# Mutating a minibinder against an SRPBCC domain protein

The target is an SRPBCC domain-containing protein from Betaproteobacteria.

Target sequence: MTTAPLIVTRSLVSGAPRAALWSVLTEPRHLRQWMQVVPAFPDERPLQAGSLVEWRDVAGQPYLLGRVTRFEPQHRWVMTLHDRSWPRQPEADEVTYGFALSEMADGVRIDFRLGDLAIDPQGQGWHDSYAHSQELERIARLAQALASGPTAQE

Starting minibinder sequence: MSEEEFREEVEEFLEILEEIFEKHPEYRLKYSHHYGMLLYFVKYGDITSYRHLRRRFRRIVEKYREEERR

All structures and effects described here come from a structural model and are plausible predictions, unconfirmed by experiment.

## Variant 1

L29->Y + M37->H + D46->V was predicted to diminish binding sharply. In the starting design, helix 2 placed L29 against target Y63, R84 and S85, and M37 against target Q36, V37 and W126, while loop residue D46 only grazed the target. The variant could not be docked reliably, leaving the cause unresolved.

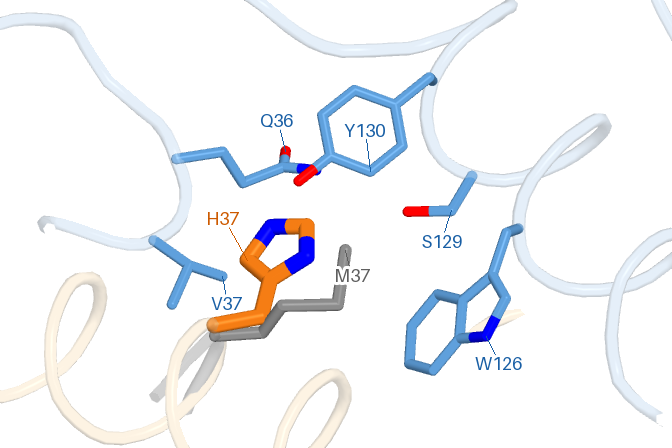
M37->H overlaid on the earlier pose near target Q36, V37 and W126, with the old side chain gray, the new one orange and target residues blue. Only one of the repeated predictions is pictured each time, with dashes for its possible hydrogen bonds; a bond that most other predictions lack is treated as absent in the text.

## Variant 2

With L29->E + Y40->I + D46->I, predicted affinity decreased steeply. Y40, on helix 2, had hydrogen-bonded to target R138 and the backbone of target Q33, which an isoleucine side chain cannot do. Glutamate also put a charge where leucine had packed. Either might have hurt, but no dependable pose emerged.

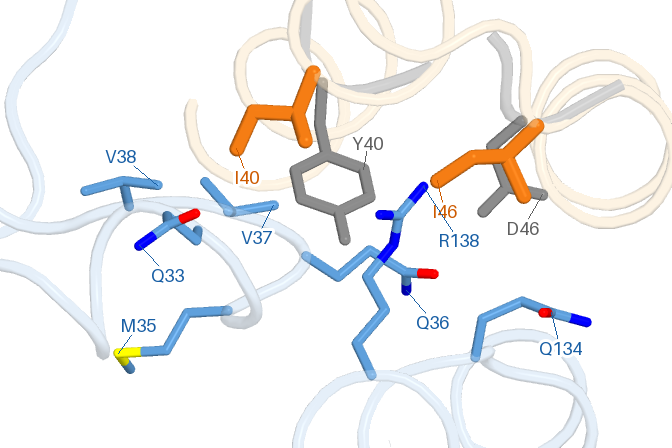
Y40->I and D46->I overlaid on the earlier pose, near target Q33, Q36, Q134 and R138.

## Variant 3

L29->R + L53->I scored below the incumbent, still the starting design. R29 reached target R84 and S85 but lost Y63, and it brought like charges together. On helix 3, I53 kept leucine's contact with target S129 and added G125. Binder Y40 also lost its hydrogen bond to target R138, so several explanations were possible.

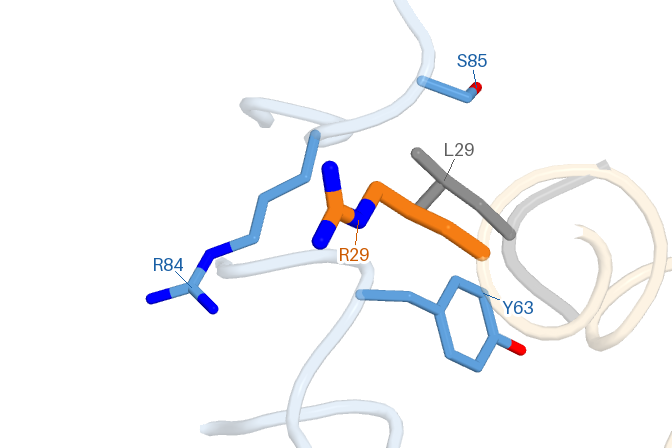
L29->R beside target Y63, R84 and S85.

## Variant 4

Predicted affinity decreased with R28->K + S32->A + L53->Y. On helix 2, K28 still met target D57, but A32 lost that contact and retained only target Y63. The larger Y53 touched target G125 as well as S129. Serine's hydroxyl may suit the acidic neighbor better than a methyl does, though that mutation was not isolated.

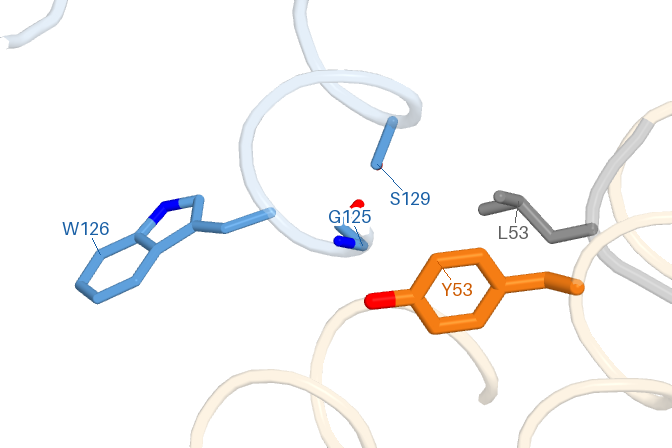
L53->Y near target G125, W126 and S129.

## Variant 5

L29->I alone was predicted to diminish binding. Isoleucine kept target S85 but lost Y63 and R84. The two side chains are equally large and similarly hydrophobic, so branching nearer the backbone probably spoiled the fit in this setting.

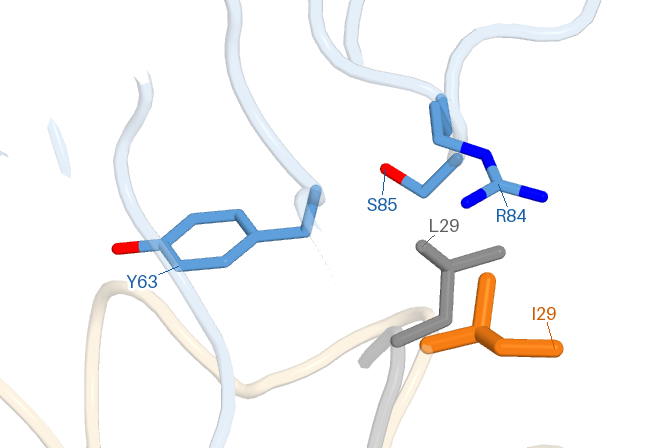
L29->I with target Y63, R84 and S85.

## Variant 6

H33->R left predicted affinity about the same and was not kept. This helix 2 histidine had hydrogen-bonded to target Y63 and Y130. Arginine gave up those bonds and the packing on target V37 and W55, but stayed against Y63 and W126 and formed salt bridges to target D83 and D120. The gains and losses apparently balanced.

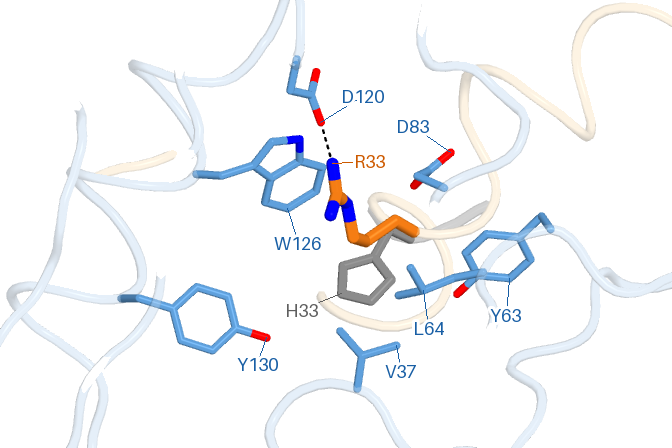
H33->R among target Y63, D83, D120, W126 and Y130.

## Variant 7

H33->R + D46->E + S49->A was predicted to boost binding and became the incumbent. R33 again paired with target D83 and D120. E46, a methylene longer than aspartate, now formed a salt bridge to target R138 and a hydrogen bond to the backbone of target Q134. On helix 3, where serine had made only glancing contacts, A49 packed on target S129 and hydrogen-bonded to it through the backbone. Since R33 alone was neutral, the gain presumably needed one or both companions.

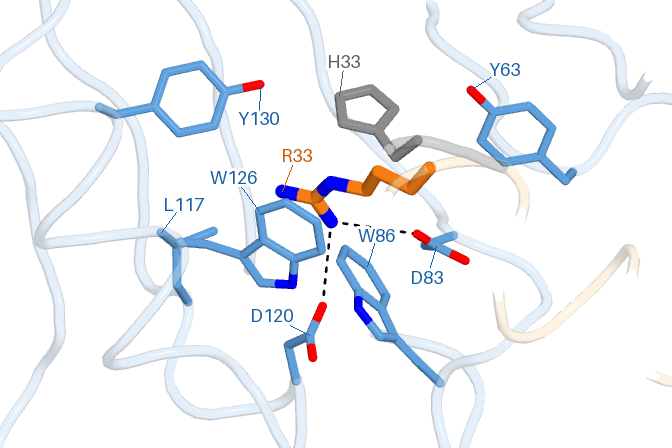
H33->R with target Y63, D83, W86, D120 and W126.

## Variant 8

R28->M + L29->F + L53->I scored far below the new incumbent. M28 kept target D57 and A59 and added V58, but offered the aspartate no positive charge. F29 lost target Y63, and I53 lost target W126. The missing charge or the lost aromatic contacts could have been responsible.

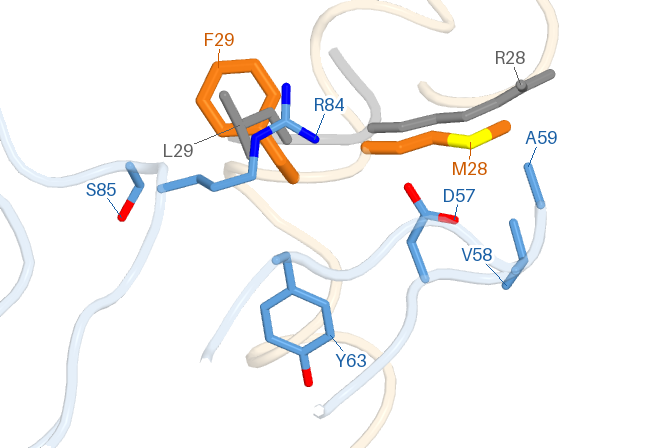
L29->F and R28->M near target D57, V58, Y63, R84 and S85.

## Variant 9

Predicted affinity decreased markedly with Y35->Q, on helix 2. Glutamine still touched target V58, as tyrosine had, but binder F21 lost V58, binder H34 lost target W126, and binder M37 lost target Q36. The ring may have supported the surrounding packing in a way a flexible amide could not.

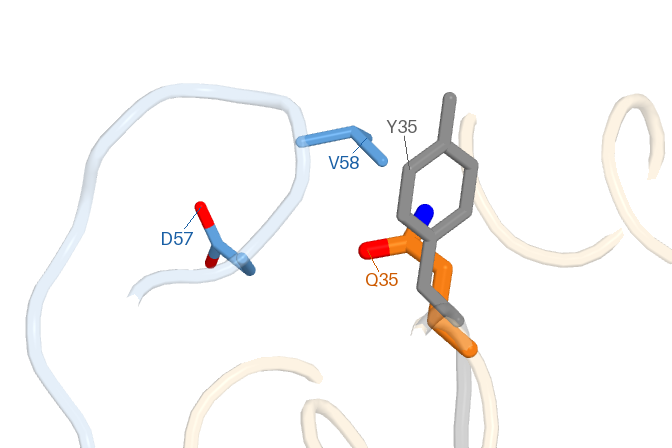
Y35->Q beside target D57 and V58.

## Variant 10

R28->L was predicted to diminish binding severely. Arginine had rested against target D57 and A59, whereas the leucine variant had no trustworthy pose. A long, positive side chain probably suits this acidic spot, although the incumbent showed no salt bridge there.

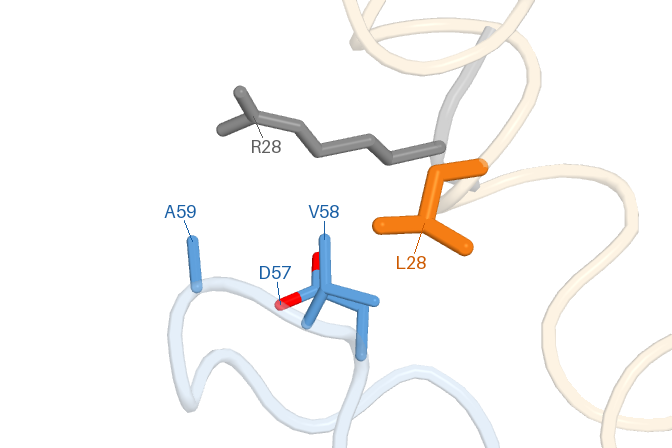
R28->L overlaid on the earlier pose, next to target D57, V58 and A59.

## Variant 11

T48->E scored above the incumbent and was carried forward. Both residues packed on target H132 from helix 3, so the local contacts did not explain the gain. Glutamate may favor the helix or complement the histidine. Farther away, binder R33 gained packing and a hydrogen bond with target Y130.

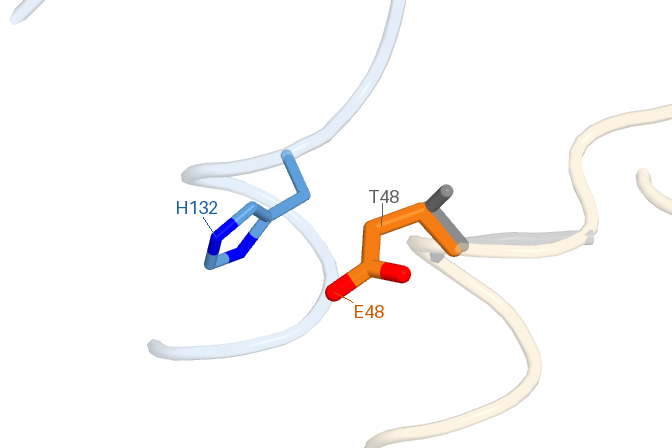
T48->E beside target H132.

## Variant 12

For L29->N + Y44->F, predicted affinity decreased greatly. Y44, on helix 2, had packed on target R138 and hydrogen-bonded to the backbone of target Q33. Phenylalanine lacks the hydroxyl, and asparagine is a small, polar substitute for leucine. The pose was too uncertain to show which mattered.

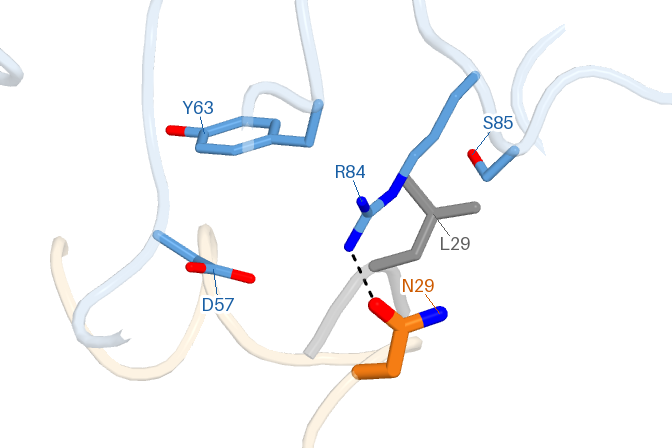
L29->N near target D57, Y63, R84 and S85.

## Variant 13

Y44->E + L53->E scored well below the incumbent. E44 made no lasting contact, despite tyrosine's former place beside the positive target R138. E53 hydrogen-bonded to target S129 but gave up leucine's packing on target G125, W126 and S129. Both sites may need nonpolar surface more than charge.

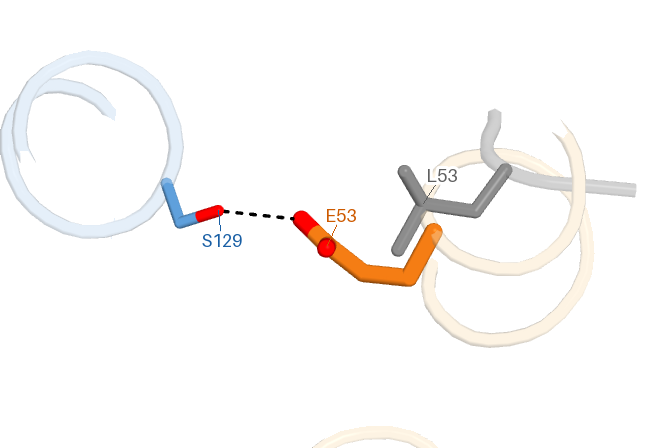
L53->E beside target S129, with the old binder overlaid on the new pose.

## Variant 14

Predicted affinity increased with F13->Y + H34->Y, and both were retained. Position 13, on helix 1, had no persistent target contact before or after. On helix 2, Y34 kept histidine's packing on target W126 and added a hydrogen bond to it. That is the more direct explanation, though an indirect contribution from Y13 could not be excluded.

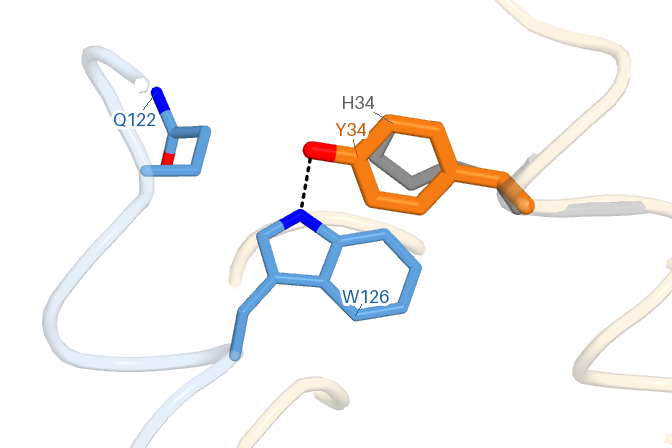
H34->Y near target Q122 and W126.

## Variant 15

Y40->H + E48->Y was predicted to diminish binding substantially. H40 stayed on target Q36 but traded tyrosine's hydrogen bond to target S133 for one to the backbone of target M35. Y48 left target H132 and merely brushed Q134. Binder Y34 also lost hold of target W126, suggesting a disturbance beyond the mutated sites.

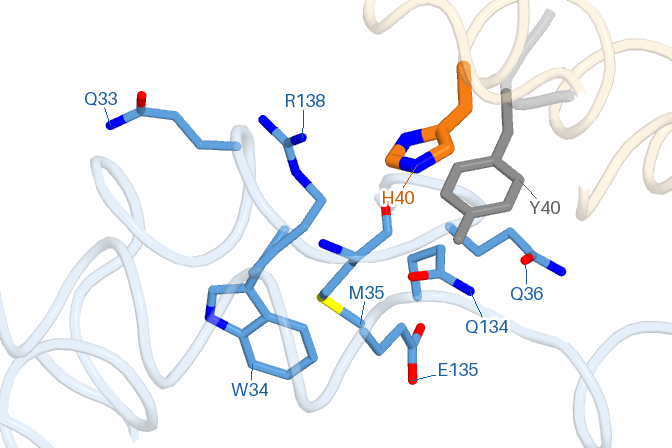
Y40->H near target M35, Q36, Q134 and R138.

## Variant 16

L29->I + G36->N scored level with the incumbent and was not adopted. This time I29 kept target Y63 and R84, losing only S85. On helix 2, where glycine had hardly met the target, N36 packed on target V37 and hydrogen-bonded to Y63. The cost of isoleucine thus seemed to depend on its surroundings.

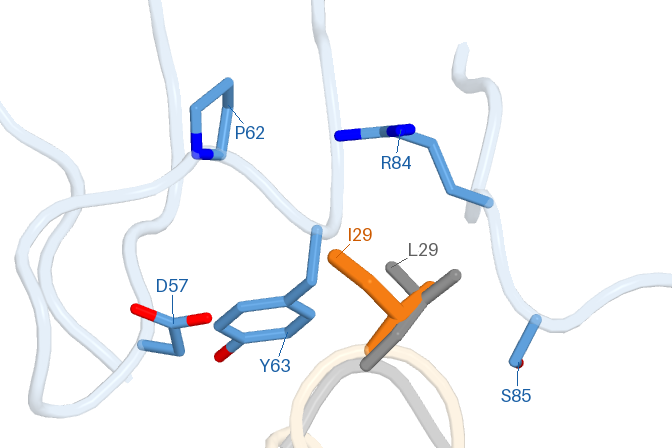
L29->I near target P62, Y63, R84 and S85.

## Variant 17

G36->N by itself made no real difference to predicted affinity, and the incumbent stayed. Asparagine made the same contacts with target V37 and Y63, perhaps offset by the cost of desolvating its amide. The result also implied that L29->I had been roughly neutral alongside it.

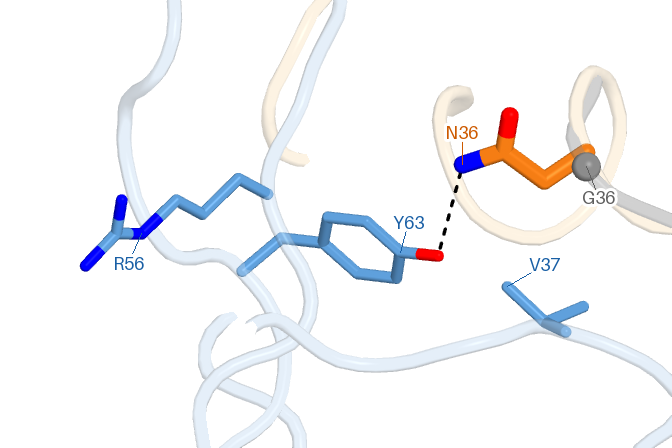
G36->N with target V37, R56 and Y63.

## Variant 18

Predicted affinity was essentially unchanged by M37->A + F41->M + R56->N, which was not kept. A37 held target W126 but lost Q36 and V37, while position 41 on helix 2 remained peripheral. On helix 3, N56 replaced arginine's packing on target Q122 with a hydrogen bond to its backbone. These positions appeared tolerant, unless opposing effects cancelled.

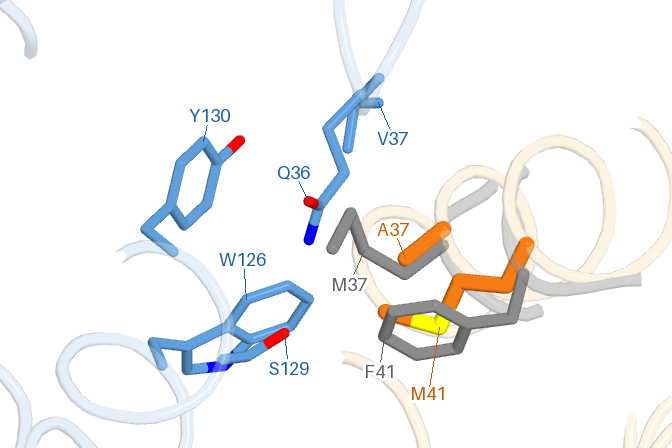
M37->A and F41->M near target Q36, V37, W126 and S129.

## What the target wants

The best design was variant 14, carrying F13->Y + H33->R + H34->Y + D46->E + T48->E + S49->A. It scored far above the start, with a confidently predicted interface.

Final sequence: MSEEEFREEVEEYLEILEEIFEKHPEYRLKYSRYYGMLLYFVKYGEIEAYRHLRRRFRRIVEKYREEERR

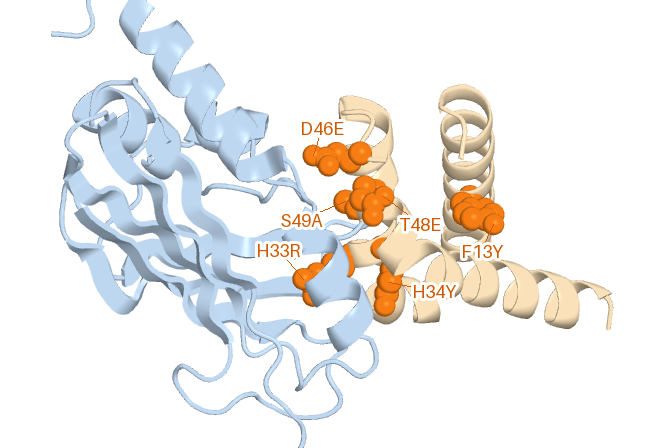
The final complex, with the target pale blue, the binder pale orange and side chains that differ from the start as orange spheres.

On binder helix 2, the predictions favor arginine at 28 beside target D57, and leucine at 29 against target Y63, R84 and S85, with isoleucine tolerated only in context. They favor tyrosine at 34 on target W126, at 40 near target Q36 and S133, and at 44 near target Q33 and R138, where each both packs and hydrogen-bonds. Tyrosine at 35 also matters, possibly as structural support. Arginine at 33 reaches target D83 and D120, though it gave no advantage alone.

Beyond that helix, the predictions favor glutamate at 46 for target R138 and at 48 for target H132, alanine at 49 against target S129, and leucine at 53 on target G125, W126 and S129. Only the preference at 48 was tested singly.

The clearest mutations to avoid are R28->L and Y35->Q. Variants with aromatic, polar or charged residues at 29, or with replacements at 40, 44 or 53, also fared poorly, but always carried other mutations. An added hydrogen bond, as at 36, did not by itself ensure better predicted binding.